Reading an antibody against a bacterial polyhydroxyalkanoic acid synthase

The target is a polyhydroxyalkanoic acid synthase from bacteria, an enzyme that builds storage polyesters; the chain used here may be only one domain of it. Everything below, structures and outcomes alike, comes from computer prediction, and no experiment has tested it.

Target sequence: MHIQVPYKHSKDKLDAYNKTKSIITSDYFNQWDVEVEIECAEEHPRIIVQGSGFRLQVNFEETSCEAYLELGLKYKLFQGIIEKKITNELSRKL

The site combines two kinds of surface. One is a helical stretch with greasy residues (Leu77, Phe78, Ile81, Ile82) and lysines (Lys74, Lys76, Lys85). The other runs from Asn30 through Trp32 to the acidic pair Asp33 and Glu35, with Ser52, Gly53, Gly72 and Leu73 in nearby loops.

The binder is an antibody Fv, numbered sequentially along each chain. In the starting model, heavy-chain Leu101, Ile103 and Leu110 cover the greasy helix, heavy-chain Asp55 and Glu112 pair with Lys76 and Lys74, and light-chain Arg30 reaches Asp33 and Glu35.

Starting design, heavy chain then light chain: VH: EVQLVESGGGLVQPGGSLRLSCAASGFIFTKHLMHWVRQAPGKGLEWVASINLNDGSTSYADSVKGRFTISADTSKNTAYLQMNSLRAEDTAVYYCARSPLEIESSTGILLEKMDYWGQGTLVTVSS VL: DIQMTQSPSSLSASVGDRVTITCRASQSVRSKLAWYQQKPGKAPKLLIYSASYLQSGVPSRFSGSRSGTDFTLTISSLQPEDFATYYCQQQYTEVYTFGQGTKVEIK

Predicted complex (target, then binder):
């Protein structure tokens, strides 16, 4: 699944990356009762979140962030809800 | 009123094949996972395979990968386990069990439980 | 794969005893742990889900708790119908691993 969020409050892709990095932490995912591994790569910039049964990759492009969500066995029925939450969170900040 | 009825068990020679069925009723089939769980005589429970009844995605235990295929026919509310290249160690009672695909409304957390089980069907692999 | 180690493998107890069974996960499964009861010749029956929530229709003498990767099933006052084998199961990953079981027998 692919989500595109144009920047509205960010100066550039690095600014958007840094804002998202401050939001997407292990503490953020504790509210969902999941463990995640988070890879932040400033050189792209890109953030990858890997949990059991889901993977979120956020690529920060020139004018928008591009989020790619892979859902496994348990979460696929909730794709619409999850997509909406991701879109709303990013749109509000970026 | 939830019912799960396994069928298709029997005696089969090593290397043979068998197809199990799990007929379901009393719930919205496509809002669940279906699981196959087996139990060898005198032994514990072993998870075998699972299927998302909404989109057909699957997961398998390492011991059965490449030999077993879980599938479902939503028009018949039935899940299946195709078992190929059977071995003596596959001898077991095979249960189907369901799990709801629900988010707890108060927490937003995925509800996870195998809340209803069938009666089981015996598969015996012997020469 | 996450391994679930139950202890003890078996125990003997009398009606009225407090029984405690433990289950340890080889890595974090959060609260995604269930407990099942199985009587001979019967399918497993769900007792506890999400580590500590009692399934509908299960007597309140059953309870579950979690400390890190250690999980406990407690029967506060053992009844005659509670002599059975008990299994834990993690449901955190898509490889739904059971513990090996704990047999509770009449003393």

The first step makes two mutations in the third heavy-chain loop, Glu104→Asp and Gly108→Ala. Should the binder carry them, its affinity for the target is predicted to rise by a large margin, and the pair is carried forward. Residue 104 has no steady target contact before or after. Gly108 only grazes the target's Trp32, whereas Ala108 rests against both Trp32 and Lys85. The added methyl group plausibly helps, though the two mutations are not separated.

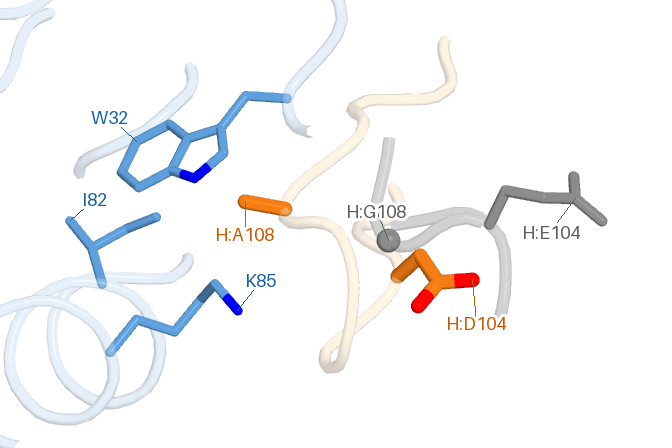
Heavy-chain Gly108→Ala and Glu104→Asp near the target's Trp32, Ile82 and Lys85, with the old side chains in gray, the new ones in orange and the target in blue. Each close-up shows one of several predicted models, with close polar atoms joined by dashes; the text counts only contacts that most of the models share.

The second step combines heavy-chain Leu101→Tyr and Ile109→Gln with light-chain Thr93→Asn and Tyr96→Glu. The predicted outcome of this set for engagement of the target is a large loss, so the running best stays. Leu101 had been packing on Lys74, Leu77 and Phe78, and Ile109 on Trp32 and Asp33. With the mutations, the model finds no placement it trusts, so new contacts cannot be read. Putting polar groups at two greasy positions is a likely contributor.

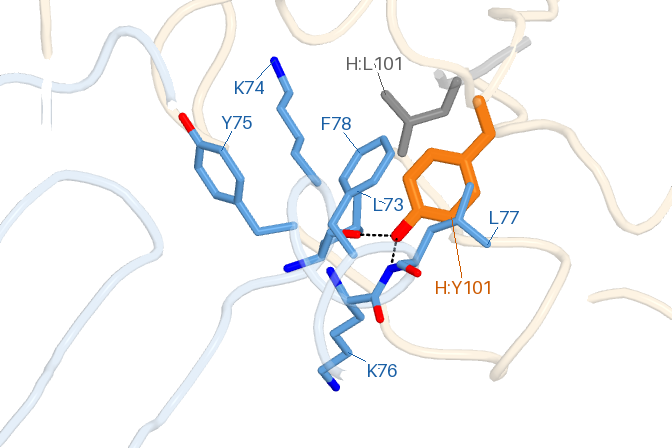
Heavy-chain Leu101→Tyr beside the target's Leu73, Lys74, Tyr75, Lys76, Leu77 and Phe78.

The third step changes the heavy chain at Phe29→Ser, Pro100→Gln and Ile103→Phe. Note on this trio: binding is predicted to go up, and all three mutations are kept. Residues 29 and 100 touch nothing steadily. At 103, Ile covers the target's Tyr75 and Phe78, while Phe also reaches Ile81 and Ile82. That wider greasy contact may explain the gain, but the other two mutations could matter too.

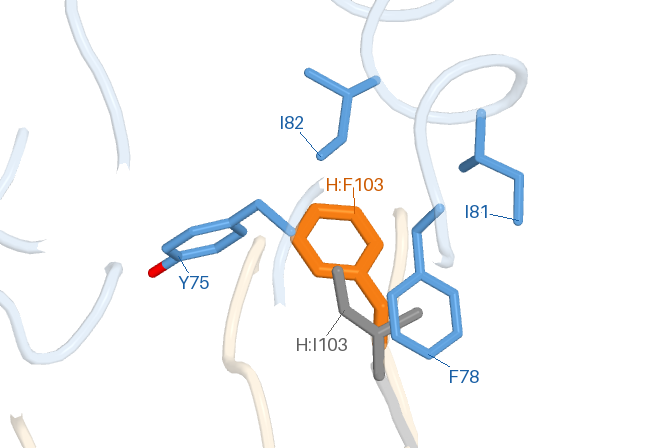
Heavy-chain Ile103→Phe over the target's Tyr75, Phe78, Ile81 and Ile82.

The fourth step brings heavy-chain Leu101→Ile, Phe103→Tyr and Ile109→Thr together with light-chain Tyr92→Leu. Should the binder carry all four, its affinity for the target is predicted to fall sharply, and they are dropped. Ile101 and Tyr103 keep the contacts of their predecessors. Thr109 swaps packing on Trp32 for a hydrogen bond to that residue's backbone. Leu92 loses the side-chain hydrogen bond that Tyr92 makes to the backbone of Glu35, which a greasy side chain cannot replace. Light-chain Arg30 also loses its salt bridge with Glu35.

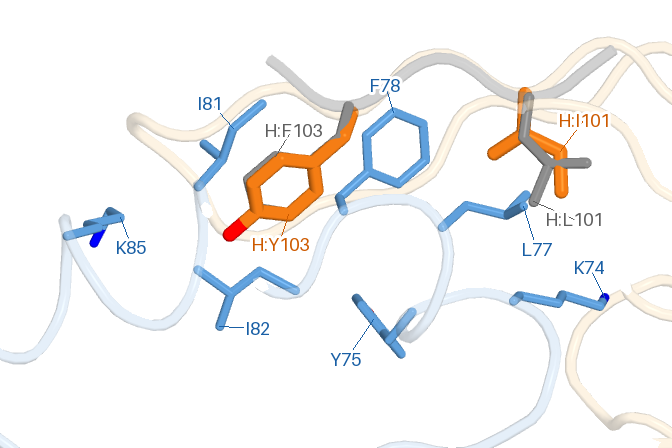
Heavy-chain Phe103→Tyr and Leu101→Ile near the target's Lys74, Tyr75, Leu77, Phe78, Ile81, Ile82 and Lys85.

The fifth step tries heavy-chain Leu101→Phe, Phe103→Tyr and Thr107→Ser with light-chain Glu94→Ser. The predicted outcome for engagement of the target is a loss, and the running best is unchanged. Phe101 touches the same residues as Leu101, and residue 107 grazes Gln31 and Trp32 either way. Tyr103 gives up Tyr75, and Ser94 keeps Leu73 but loses Gly72 and a hydrogen bond to the Leu73 backbone. The shorter side chain at 94 may cost something, though the blame cannot be assigned.

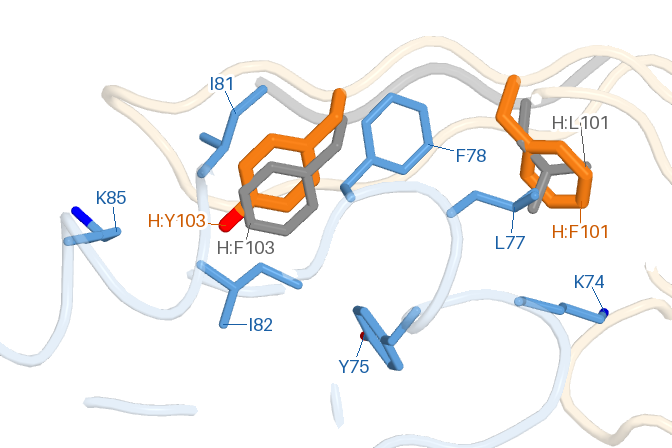
Heavy-chain Phe103→Tyr and Leu101→Phe near the target's Lys74, Tyr75, Leu77, Phe78, Ile81, Ile82 and Lys85.

The sixth step pairs heavy-chain Leu33→Ser, in the first loop, with light-chain Lys32→Leu. Note on this pair: binding is predicted to go down by a wide margin, and neither mutation is kept. Leu33 packs on the target's Leu73 and Leu77, and Lys32 forms a salt bridge with Asp33. The mutant has no reliable modelled placement. Losing a greasy contact and a charge pair at once is a reasonable explanation.

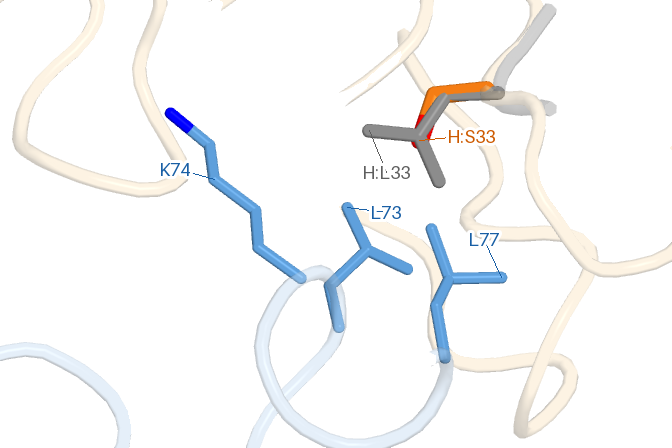
Heavy-chain Leu33→Ser, laid onto the earlier design's pose, near the target's Leu73, Lys74 and Leu77.

The seventh step stays in the heavy chain with Asn52→Asp and Ala108→Ile. Should the binder carry both, its affinity for the target is predicted to hold steady, so the running best is retained. Asp52 loses the hydrogen bond to the Leu73 backbone and only brushes the surface there. Ile108 spreads from Trp32 onto Gln31 and Lys85. The larger greasy contact may offset the weaker one at 52.

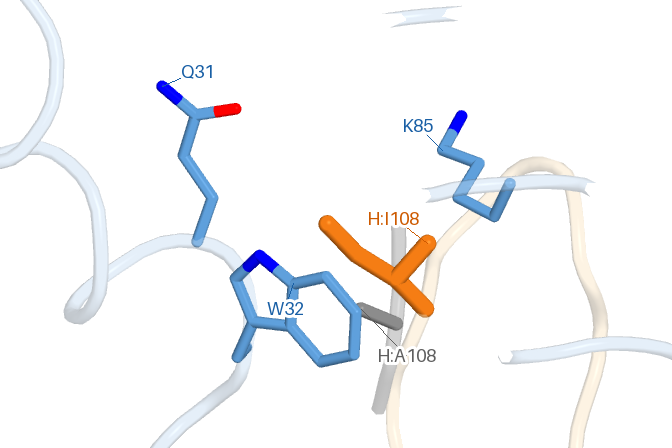
Heavy-chain Ala108→Ile against the target's Gln31, Trp32 and Lys85.

The eighth step alters neighbors in the first light-chain loop, Arg30→Gln and Ser31→His. The predicted outcome for engagement of the target is no real change, and the pair is not adopted. Gln30 still packs on Asp33 and Val34 but, being uncharged, gives up the salt bridges to Asp33 and Glu35. His31 adds packing and a backbone hydrogen bond at Asp33, which may compensate.

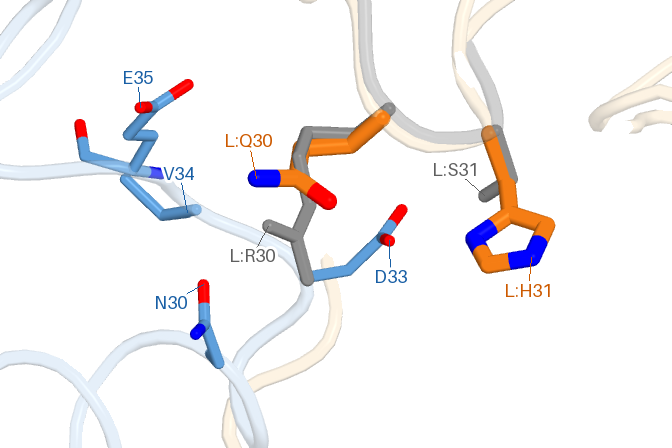
Light-chain Arg30→Gln and Ser31→His near the target's Asn30, Asp33, Val34 and Glu35.

The ninth step joins heavy-chain Phe103→Ile, Ser106→Asp and Leu111→Lys to light-chain Ser28→Thr. Note on these four: binding is predicted to go up, and all are carried forward. Ile103 releases Tyr75 but still covers Phe78, Ile81 and Ile82. Asp106 gains a backbone hydrogen bond to Lys85, and its negative charge also suits that lysine's neighborhood. Lys111 has no steady contact, and Thr28 keeps packing on Glu35 without the former hydrogen bond. The contacts do not show which mutation matters most.

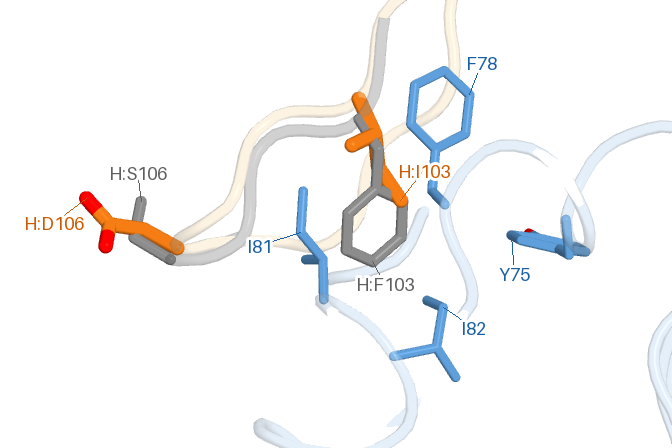
Heavy-chain Phe103→Ile and Ser106→Asp near the target's Tyr75, Phe78, Ile81 and Ile82.

The tenth step combines heavy-chain Ile109→Val with light-chain Glu94→Ser. Should the binder carry both, its affinity for the target is predicted to stay about level, and the running best stands. Val109 remains on Trp32 and adds Asp33. Ser94 keeps only its packing on Leu73. Val is still greasy and only slightly smaller than Ile, which fits the small effect.

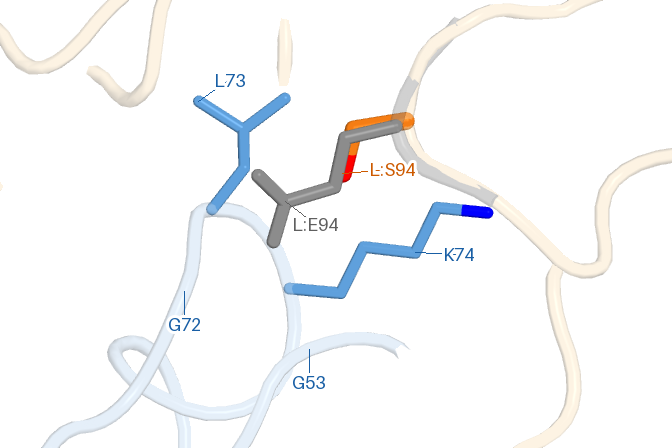
Light-chain Glu94→Ser near the target's Gly53, Gly72, Leu73 and Lys74.

The eleventh step takes heavy-chain Lys31→Arg, Thr58→Ser and Glu112→Tyr with light-chain Glu94→Ser. The predicted outcome for engagement of the target is a large loss, and nothing is kept. Lys31 and Thr58 had only grazed Leu77 and Leu73, but Glu112 had held a salt bridge with Lys74. The mutant has no dependable modelled placement. Tyr carries no charge to pair with that lysine, a plausible part of the damage.

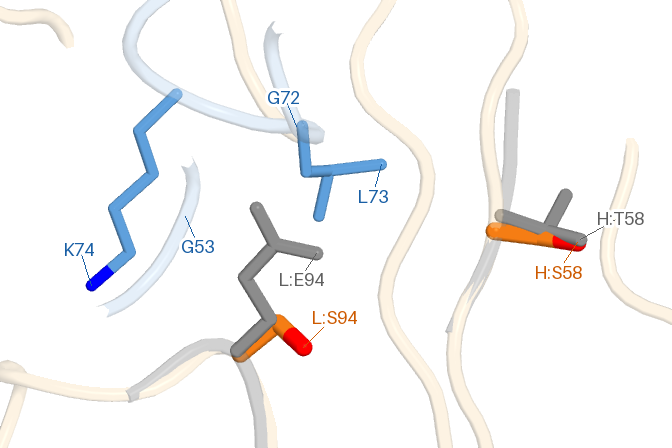
Light-chain Glu94→Ser and heavy-chain Thr58→Ser, laid onto the earlier design's pose, near the target's Gly53, Gly72, Leu73 and Lys74.

The twelfth step makes heavy-chain Leu101→Phe and Thr107→Ile, plus light-chain Thr93→Ser. Note on this set: binding is predicted to go down, and the running best remains. All three new residues reproduce the contacts of the old ones, including the backbone hydrogen bond from 93 to Lys74. Heavy-chain Ile103 does lose Ile82, but the contacts do not really explain the result.

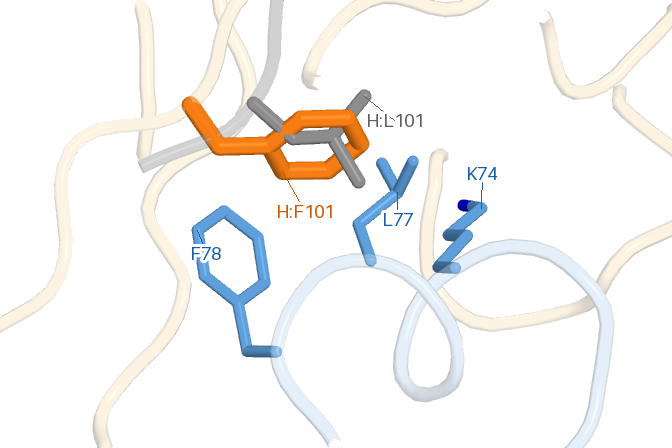
Heavy-chain Leu101→Phe over the target's Lys74, Leu77 and Phe78.

The thirteenth step introduces heavy-chain Leu33→Met and Leu110→Asp with light-chain Ser31→Arg. Should the binder carry them, its affinity for the target is predicted to fall steeply, and they are set aside. Met33 actually reaches more of the target, adding Lys74 and Leu77 to Leu73. Asp110, however, merely grazes Tyr75 and Phe78, where Leu110 had packed firmly and also covered Lys74. A charged group facing an aromatic patch is the likeliest problem. Arg31 changes little.

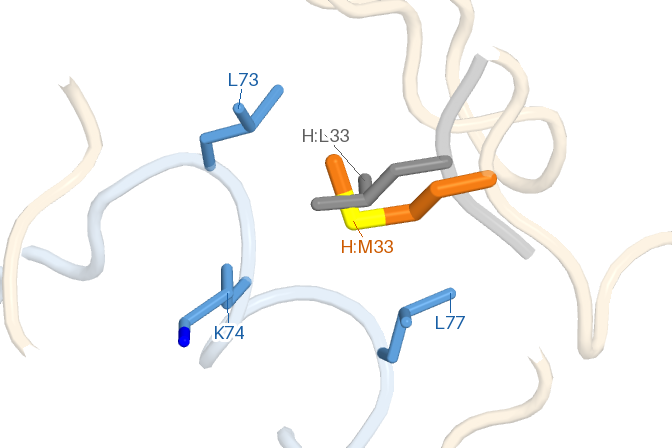
Heavy-chain Leu33→Met near the target's Leu73, Lys74 and Leu77.

The fourteenth step pairs heavy-chain Glu102→Ile with light-chain Tyr96→Glu. The predicted outcome for engagement of the target is no real change, so the pair is not adopted. Residue 102 grazes Phe78 in either form. Tyr96 packs on Lys74 and hydrogen-bonds to it; Glu96 offers a salt bridge instead. Trading one good lysine partner for another may explain the balance.

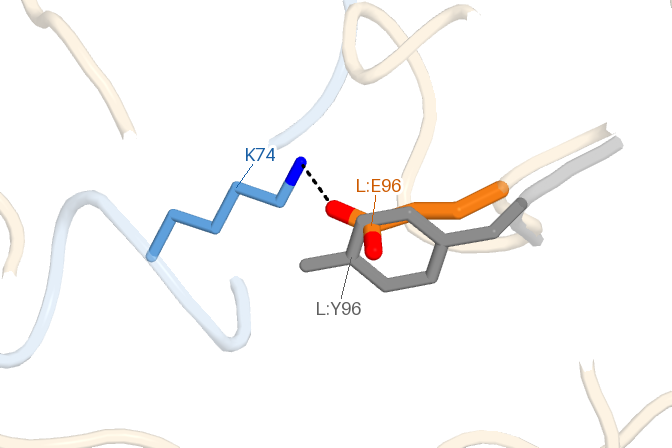
Light-chain Tyr96→Glu beside the target's Lys74.

The fifteenth step changes heavy-chain Asn52→Thr, Ser59→Thr and Leu110→Ala, and light-chain Tyr92→Ile. Note on these four: binding is predicted to go down heavily, and the running best stands. Thr52 loses its hydrogen bond to the Leu73 backbone, though Thr59 gains packing on Leu73. Ala110 is too small to do more than brush Tyr75. Ile92 loses the hydrogen bonds to Glu35 and Ser52. Shrinking one greasy contact and removing a polar one probably both hurt.

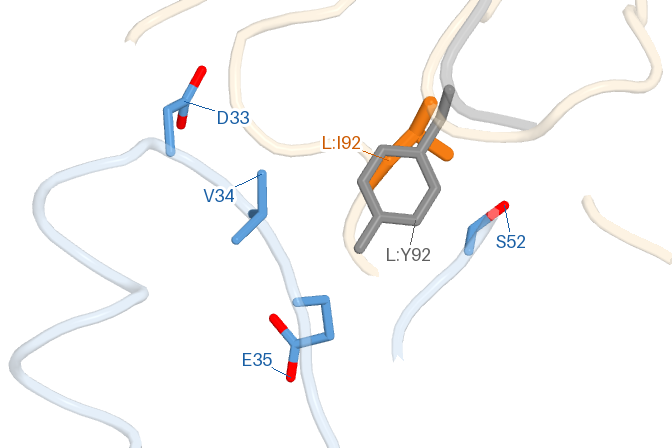
Light-chain Tyr92→Ile near the target's Asp33, Val34, Glu35 and Ser52.

The overall best is therefore the design from the ninth step, predicted to bind far better than the start. Position 103 is back to its original Ile.

Final design, heavy chain then light chain: VH: EVQLVESGGGLVQPGGSLRLSCAASGFISTKHLMHWVRQAPGKGLEWVASINLNDGSTSYADSVKGRFTISADTSKNTAYLQMNSLRAEDTAVYYCARSQLEIDSDTAILKEKMDYWGQGTLVTVSS VL: DIQMTQSPSSLSASVGDRVTITCRASQTVRSKLAWYQQKPGKAPKLLIYSASYLQSGVPSRFSGSRSGTDFTLTISSLQPEDFATYYCQQQYTEVYTFGQGTKVEIK

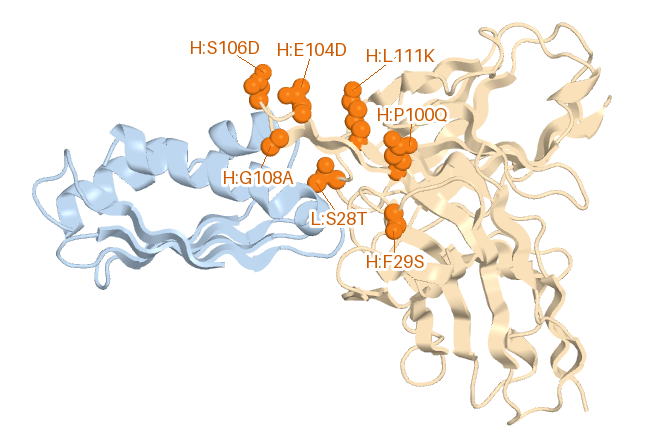
The whole final complex, with the target in pale blue, the binder in pale orange and the side chains that differ from the start as orange spheres.

What this target wants, as far as the predictions go, is a greasy heavy-chain center framed by charge and hydrogen bonds. They favor Leu at heavy-chain 101 and 110: every replacement tried there sits in a losing set, with polar or undersized residues at 110 the most suspect. At 103, Ile and Phe both appear in improved designs, while Tyr appears only in losing ones. At 109, Ile or Val is the safer choice over Gln or Thr. A small or medium greasy residue suits 108, beside Trp32. Leu at 33 is favored over Ser, with Met unresolved.

Around that center, the predictions favor acidic side chains facing the lysines, notably Glu112 toward Lys74, and light-chain Lys32 toward Asp33. Light-chain Tyr92 looks worth keeping for its hydrogen bonds, since both greasy replacements fall in heavily losing sets. Other positions seem more forgiving: light-chain Gln30 with His31, Glu96, and Ser94 each appear in a set that holds level, although Glu96 and Ser94 also appear in losing ones. Avoid polar groups against the greasy helix and the loss of charge partners. Because the mutations came in groups, these remain leanings rather than rules.